# Substitutions in a Nanobody Facing a Jacalin-Type Lectin Domain

The target is a jacalin-type lectin domain-containing protein from the vascular plants (Tracheophyta), and the sequence may be one domain of it. Jacalin-type lectins are best known for binding carbohydrates. The binder is a nanobody, a single antibody domain that meets its target mainly through three loops, CDR1, CDR2 and CDR3. Both chains are numbered sequentially from their first residue.

Target sequence: MELIGKREGDPAIAAFLGNLGASDGGIPLPSRRAFPALKSRPACEYHNYEGLGVSLCFEESALEAVHVYNGTHGYSQFMGDLPHGLRIGMTGREIVELLGEPDGKAGGGRGGGPISIAYKERGLHINFLGSSWENSDSAIDSVTIHAPQPQTMAIEDH

Starting binder sequence: EVQLVESGGGVVQPGGSLRLSCAASGSFFSEYTVAWYRQAPGKQRELVALIYSNGTTRSADSVKGRFTISRVNAKDTVYLQMNSLRPEDTALYYCYMTFPYGSGNLQYWGQGTLVTVSS

In silico complex, binder last:
Amino acid sequence: MELIGKREGDPAIAAFLGNLGASDGGIPLPSRRAFPALKSRPACEYHNYEGLGVSLCFEESALEAVHVYNGTHGYSQFMGDLPHGLRIGMTGREIVELLGEPDGKAGGGRGGGPISIAYKERGLHINFLGSSWENSDSAIDSVTIHAPQPQTMAIEDH
Amino acid sequence: EVQLVESGGGVVQPGGSLRLSCAASGSFFSEYTVAWYRQAPGKQRELVALIYSNGTTRSADSVKGRFTISRVNAKDTVYLQMNSLRPEDTALYYCYMTFPYGSGNLQYWGQGTLVTVSS
Repeated sequence: MELIGKREGDPAIAAFLGNLGASDGGIPLPSRRAFPALKSRPACEYHNYEGLGVSLCFEESALEAVHVYNGTHGYSQFMGDLPHGLRIGMTGREIVELLGEPDGKAGGGRGGGPISIAYKERGLHINFLGSSWENSDSAIDSVTIHAPQPQTMAIEDH
Repeated sequence: EVQLVESGGGVVQPGGSLRLSCAASGSFFSEYTVAWYRQAPGKQRELVALIYSNGTTRSADSVKGRFTISRVNAKDTVYLQMNSLRPEDTALYYCYMTFPYGSGNLQYWGQGTLVTVSS
């Protein structure tokens, strides 16, 4: 996805959505949800395309994240292309074989809740349906694409 | 900030019923995916049932047909109706909420309510 940072209304976003909806009568209207600024996050607006399996998060009218779903959270399965050869149907094992070891992990452990992995320098966060790190065949729940976050040492400014 | 408070746990005989409640505080309850998890002694926490913002549900195979999750958005409350209870349903039951729009890891756990099924 080379959409991150594009302004609301950018033709590239429309082309992306058009390709997802091309098979049956064009792009559905999104549901829109606006969330005010909090101490922990800026104000944001979500454009939710439940039938396309995708939600677009805009902060200050710039696309900050793309969320895609594997038939979860009331969304259809996302059928489009994902960056780095990632596919929504992959298991945790297949993702690690494709992308290598993640640089972030959450879930499982003490609480046993749903697991996730992050590839921060690639701008990926992947949530899984399963709660066990022992099950490498766990299916994807959702994927978030965001701006890459380079290593701290490379950007540290004194 | 969201806080979750479970209630309704107790001791019942096999074949009995209980209804668990989870009261949420905070904004945007209707936007969250809500679930019940349980943890028996010595076991990992496992999903029991979930309900999405659009009302669609999923349940673990071990409870399918016996447990029903529901939500009442006007009350910011999720319920778990548990019927035909078995000794293996004995566990601490936790309410869980997550924000399905993906920005950040906004997930919340309650403190748990104990269900004991014994003869």

Structures and outcomes alike are computed: each effect comes from a structure prediction model's view of the interface, and no experiment has confirmed any of them.

## The starting interface

In the starting model, the binder's CDR1 placed F28 against the target's F35, E31 in a salt bridge with the target's R33, and T33 in a hydrogen bond with the target's H73. CDR2 added Y52, which lay against the target's T72 and H73. In CDR3, P100 also met H73, while Y101 reached the target's F35, Y46 and N48. Framework residues Y37, R45 and W109 covered the glycine-rich stretch from G111 to P114 of the target.

Each step below altered one or two binder residues in the parent sequence, meaning the best-ranked design up to that point.

## CDR1 and CDR2 near H73

Step one combined F to Y at position 28 with Y to F at position 52, and the pair ranked worse than the parent sequence. F28 had rested on the target's F35, and Y52 on T72 and H73. With both changed, the model no longer placed either residue reliably, so the contacts cannot say which substitution mattered. The parent sequence stayed the same.

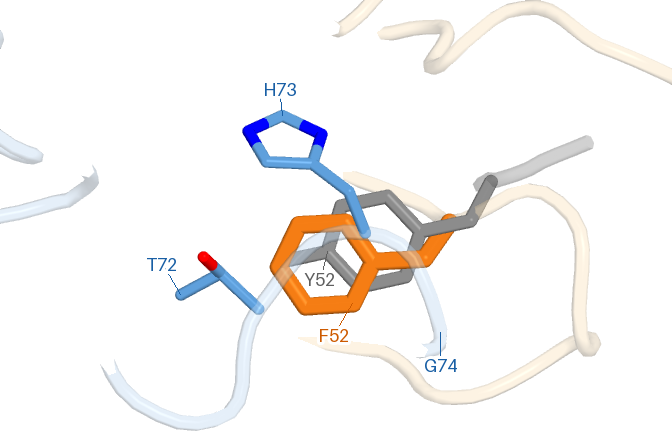
Y to F at position 52, with the old side chain in gray, the new one in orange and the target's T72, H73 and G74 in blue. Each close-up shows one of several predicted models, with close polar atoms joined by dashes; the description keeps to bonds found in a majority of the models.

## The tip of CDR3

Step two was Y to H at position 101, and it ranked far better in silico, becoming the new parent sequence. Y101 had touched the target's F35, Y46 and N48, with a hydrogen bond to N48. H101 instead contacted Y46, H67 and Y75 and formed a hydrogen bond with Y69. Nearby, the binder's E31 gained contact with the target's F35, and F99 with Y46. A likely reason is that histidine is smaller than tyrosine yet still aromatic and polar, which suits a patch of tyrosines and histidine.

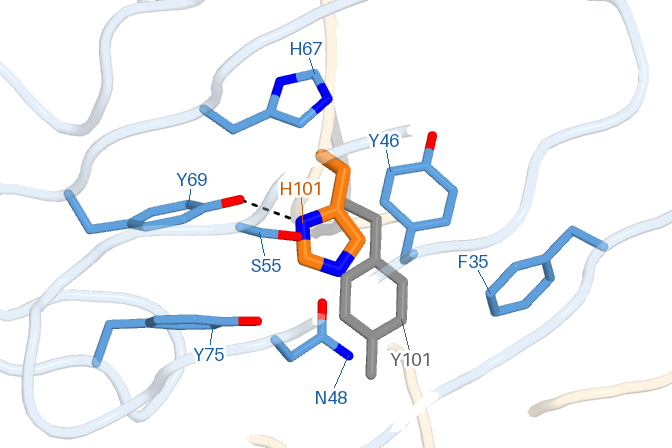
Y to H at position 101, beside the target's F35, Y46, N48, S55, H67, Y69 and Y75.

Step three paired P to V at position 100 with L to Q at position 106, and was predicted to be neutral. V100 kept what P100 had: a backbone hydrogen bond to the target's Y69 and contact with H73. Q106 mostly gave up L106's contact with the target's R41. Valine is also compact and nonpolar, which may be why so little changed at position 100. The parent sequence was kept.

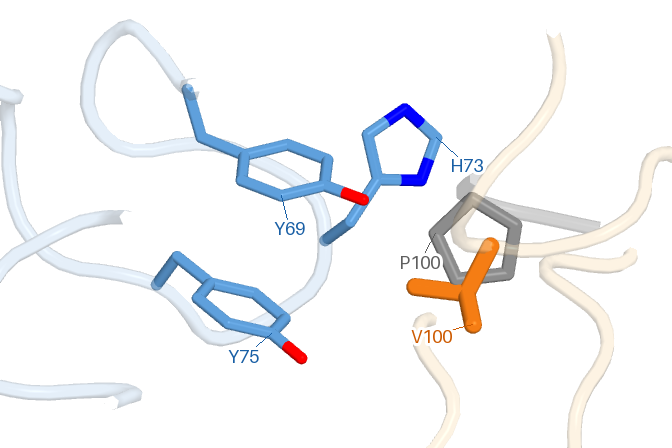
P to V at position 100, near the target's Y69, H73 and Y75.

## CDR2 and the flanks of CDR3

Step four tested Y to F at position 52 alone, and it ranked far worse than the parent sequence, which was retained. F52 still met the target's H73 but lost T72, and the backbone hydrogen bond from the binder's G102 to the target's H67 disappeared. The substitution removes only a hydroxyl group, so the lost polarity is the probable cause.

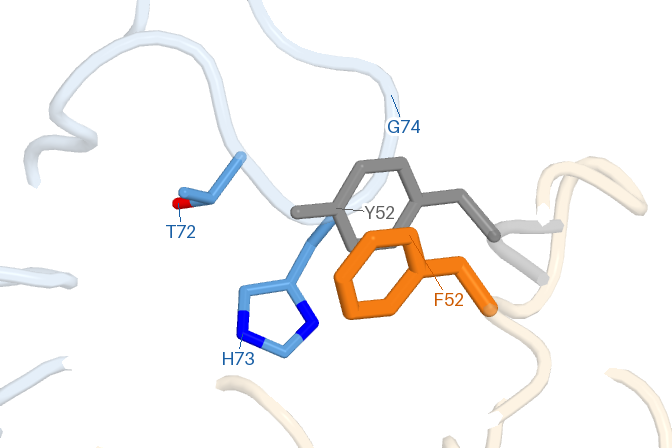
Y to F at position 52 on its own, near the target's T72, H73 and G74.

Step five, T to H at position 98, underperformed in silico, and the parent sequence carried on. Both T98 and H98 made only marginal contact with the target's H73, so the contacts do not explain the drop.

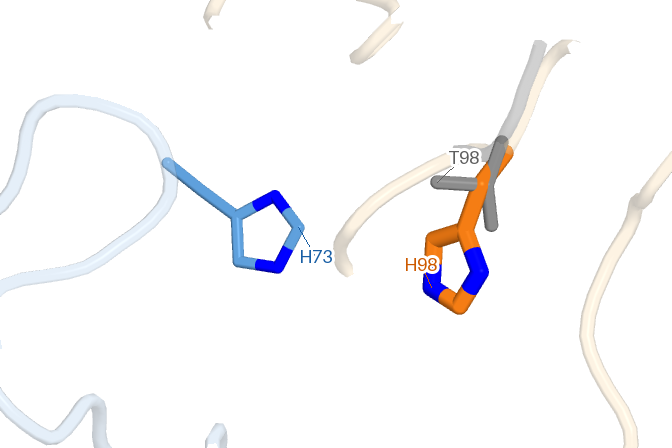
T to H at position 98, near the target's H73.

Step six joined P to I at position 100 with G to D at position 104, and this pair also ranked worse, leaving the parent sequence in place. I100 held the contacts of P100, and D104 came only marginally near the target's H125. H101 gained hydrogen bonds with the target's N48 and S55, but backbone hydrogen bonds from the binder's G102 to H67 and S103 to H125 were lost. Those losses may have outweighed the gains, though the two substitutions cannot be separated.

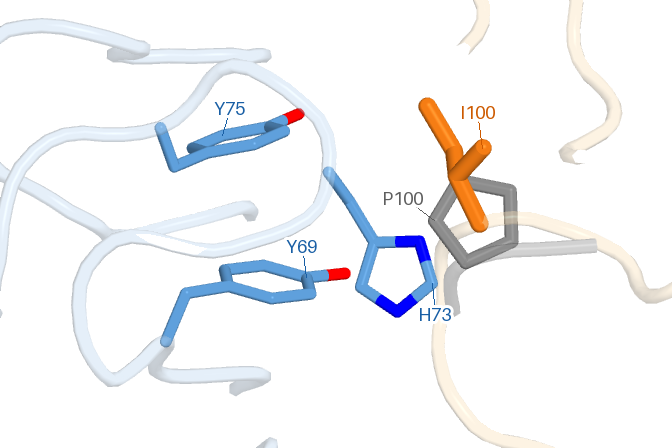
P to I at position 100, near the target's Y69, H73 and Y75.

## CDR1 with its neighboring loops

Step seven put F to Y at position 28 together with Y to E at position 52, and was predicted to be strongly deleterious. In the parent sequence, F28 sat against the target's F35 and P36, and Y52 against T72 and H73. The model found no dependable placement for either replacement. A negative charge at position 52 may suit this spot poorly, but the pairing leaves that open. The parent sequence did not change.

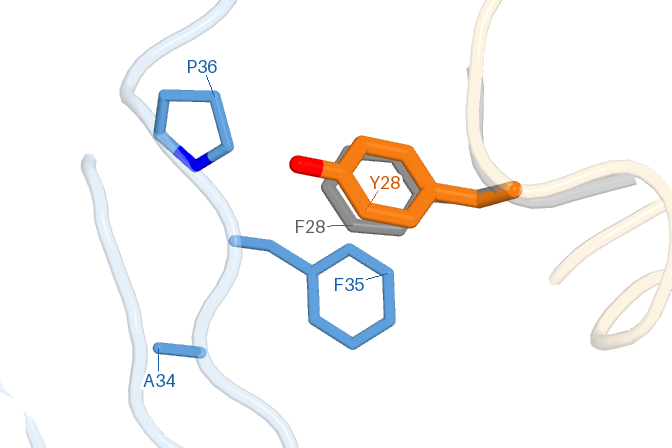
F to Y at position 28, laid onto the earlier design's pose near the target's A34, F35 and P36.

Step eight changed T to K at position 33 and S to T at position 103, and ranked far worse, so the parent sequence stood. T33 had hydrogen-bonded with the target's H73, while S103 had contacted H125 and given it a backbone hydrogen bond. Neither new residue was placed with confidence. Lysine's long, charged chain may not fit where a short threonine sat, although the second substitution could also have contributed.

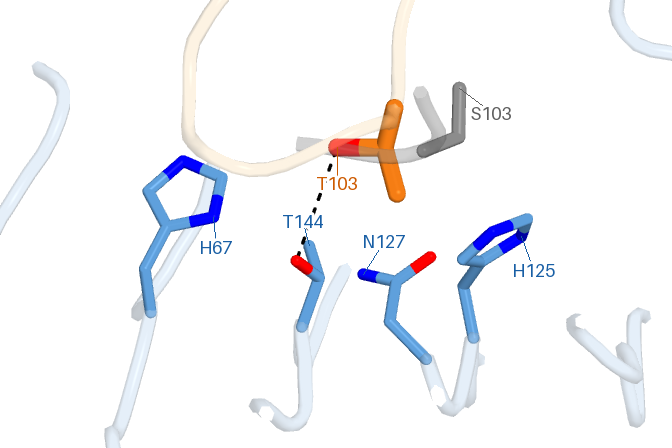
S to T at position 103, near the target's H67, H125, N127 and T144.

## CDR3 and CDR2 together

Step nine combined T to N at position 98 with P to I at position 100, and it outperformed the parent sequence in silico and replaced it. N98 still had only marginal contact with the target's H73. I100 gave up the backbone hydrogen bond to Y69 but spread across H67, Y69 and H73. H101 shifted too, exchanging its hydrogen bond with Y69 for one with Y46 and meeting F35. The broader nonpolar contact of isoleucine may have helped, but the gain belongs to the pair.

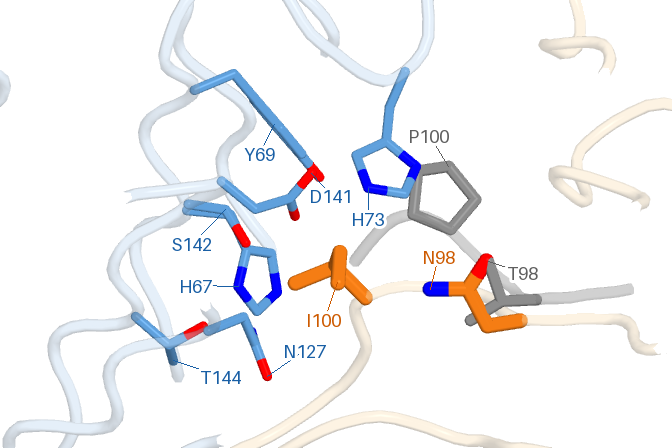
T to N at position 98 and P to I at position 100, near the target's H67, Y69, H73, N127, D141, S142 and T144.

Step ten paired Y to N at position 52 with G to D at position 104. It ranked better and became the parent sequence. N52 kept contact with the target's H73 and added G74. D104 now hydrogen-bonded with the target's S40 and lay against R41, where opposite charges plausibly attract. Elsewhere, the binder's F28 reached the target's L38, while F99 lost F35. The two substitutions share the credit.

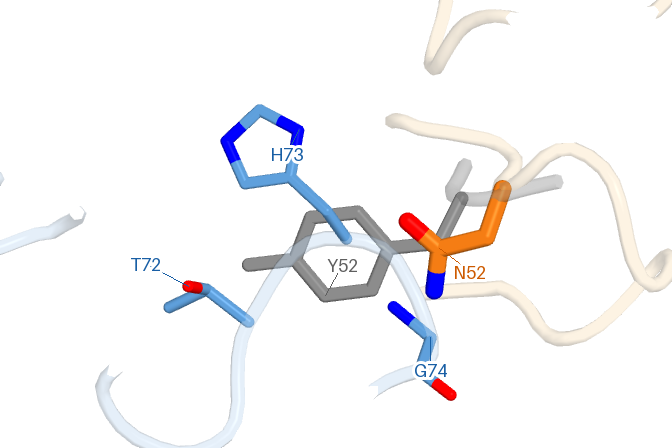
Y to N at position 52, near the target's T72, H73 and G74.

## The middle of CDR3

Step eleven brought F to V at position 99 and S to Y at position 103, and ranked far worse; the parent sequence remained. F99 had only grazed the target's L38, and V99 had no lasting contact. S103 had hydrogen-bonded with R41 and touched H146. Y103 covered more of the target, meeting R41, E64, H146 and Q149, yet the binder's N98 lost its hydrogen bond with N127 and F28 lost L38. The bulk of tyrosine may have disturbed these neighbors, though the pair hides each share.

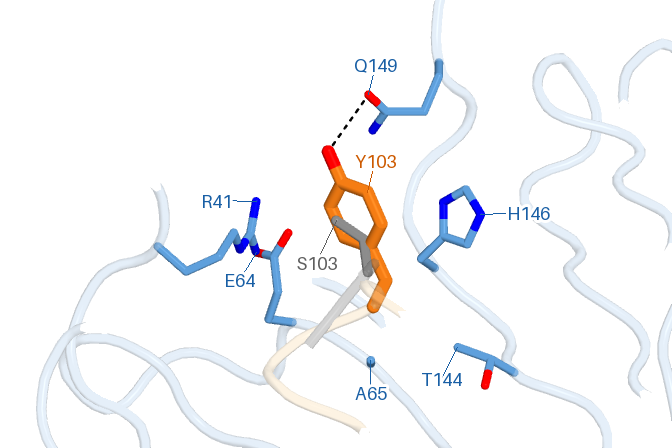
S to Y at position 103, near the target's R41, E64, A65, T144, H146 and Q149.

Step twelve was I to K at position 100 alone, predicted to be highly deleterious, and the parent sequence was kept. I100 had rested on the target's H67, whereas K100 had no trustworthy placement. Replacing a nonpolar side chain with a longer, charged one is the likely problem.

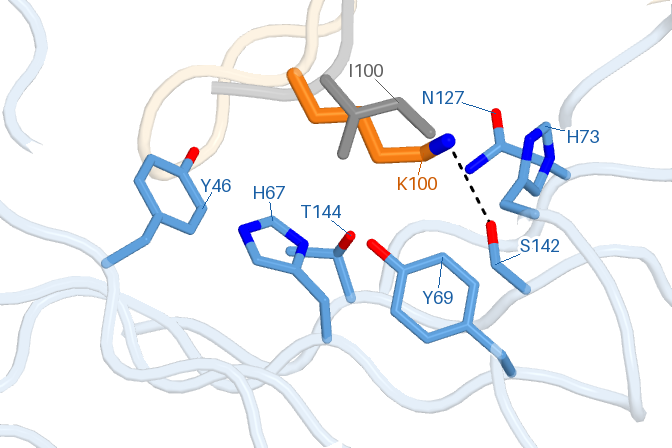
I to K at position 100, near the target's Y46, H67, Y69, H73, N127, S142 and T144.

## CDR1 and the CDR3 center

Step thirteen, Y to K at position 32, ranked far worse and left the parent sequence unchanged. Y32 had made only slight contact with the target's F35, and K32 made none that lasted. The whole binder shifted, with F28 losing L38 and E31 losing F35. Trading an aromatic ring for a charge may have unsettled CDR1.

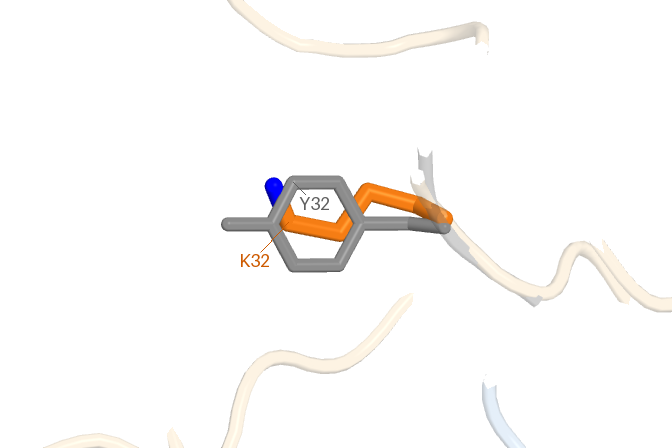
Y to K at position 32, with the old binder laid onto the new pose and no target residue close enough to be drawn.

Step fourteen set I to Y at position 100 beside N to Q at position 105, and severely underperformed in silico, so the parent sequence held. Y100 kept H67 and gained hydrogen bonds with the target's N127 and T144, while Q105 preserved N105's contacts with H125 and N127. These local contacts do not explain the result. Losses elsewhere, including N98's hydrogen bond with N127, may be part of it.

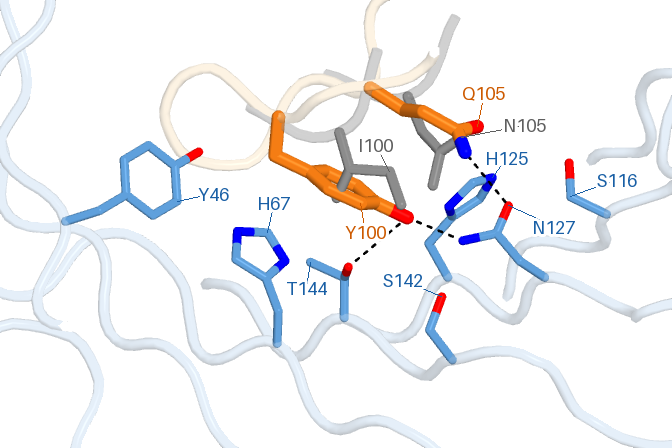
I to Y at position 100 and N to Q at position 105, near the target's Y46, H67, S116, H125, N127, S142 and T144.

Step fifteen, T to N at position 33, was also predicted to be strongly deleterious, and the parent sequence was not replaced. T33 had hydrogen-bonded with the target's H73, but N33 could not be placed with confidence. Asparagine is polar too, so its larger size is a possible reason.

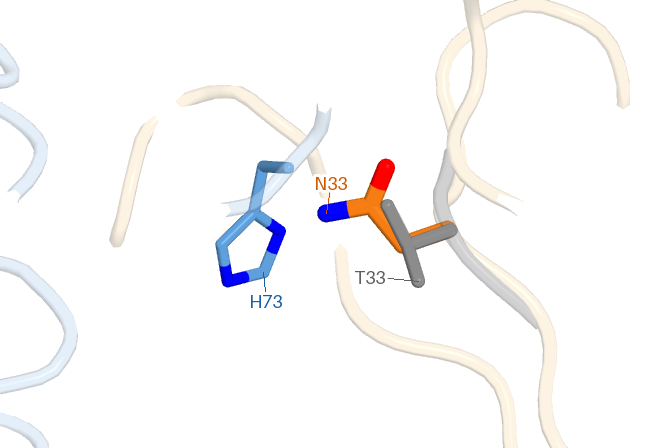
T to N at position 33, laid onto the earlier design's pose near the target's H73.

## The best-ranked design

The best-ranked design overall was the one from step ten. It carries N52, N98, I100, H101 and D104, ranked far better than the starting sequence, and has a confidently predicted interface.

Final binder sequence: EVQLVESGGGVVQPGGSLRLSCAASGSFFSEYTVAWYRQAPGKQRELVALINSNGTTRSADSVKGRFTISRVNAKDTVYLQMNSLRPEDTALYYCYMNFIHGSDNLQYWGQGTLVTVSS

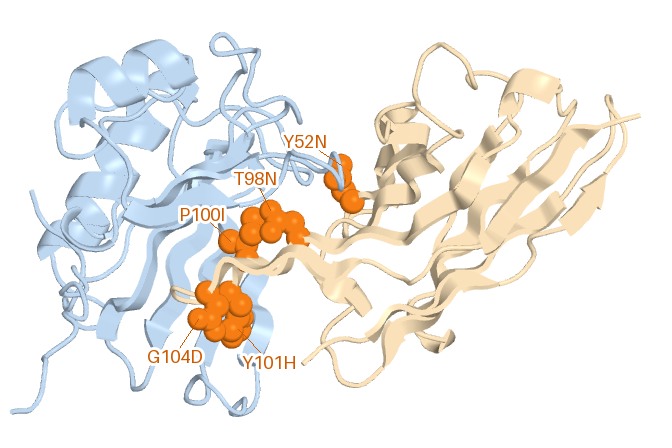
The whole final complex, with the target in pale blue, the binder in pale orange and the side chains that differ from the start as orange spheres.

## What this target wants from a binder

The predictions favor a CDR1 that keeps F28 against the target's F35, P36 and L38, E31 paired with R33, Y32 as an aromatic residue, and a short threonine at position 33 facing H73. Tyrosine at position 28 did poorly, but only ever in pairs.

At position 52, near H73 and G74, losing tyrosine's hydroxyl was costly, while neutral, polar asparagine appeared in a better-ranked pair. In CDR3, histidine at position 101 has the clearest support, since it was tested alone. Position 100 favors a compact, nonpolar side chain near H67, although isoleucine ranked worse in one pair and better in another. Asparagine at position 98 and aspartate at position 104, near N127 and R41 respectively, look useful in the final context, but neither was isolated. Serine at position 103 is the safer choice, as both replacements ranked far worse alongside a second change.

What to avoid is lysine at positions 32, 33 or 100, and extra bulk at position 33. More contacts alone are also a poor guide: tyrosine at positions 100 and 103 gained them in pairs that still ranked far worse.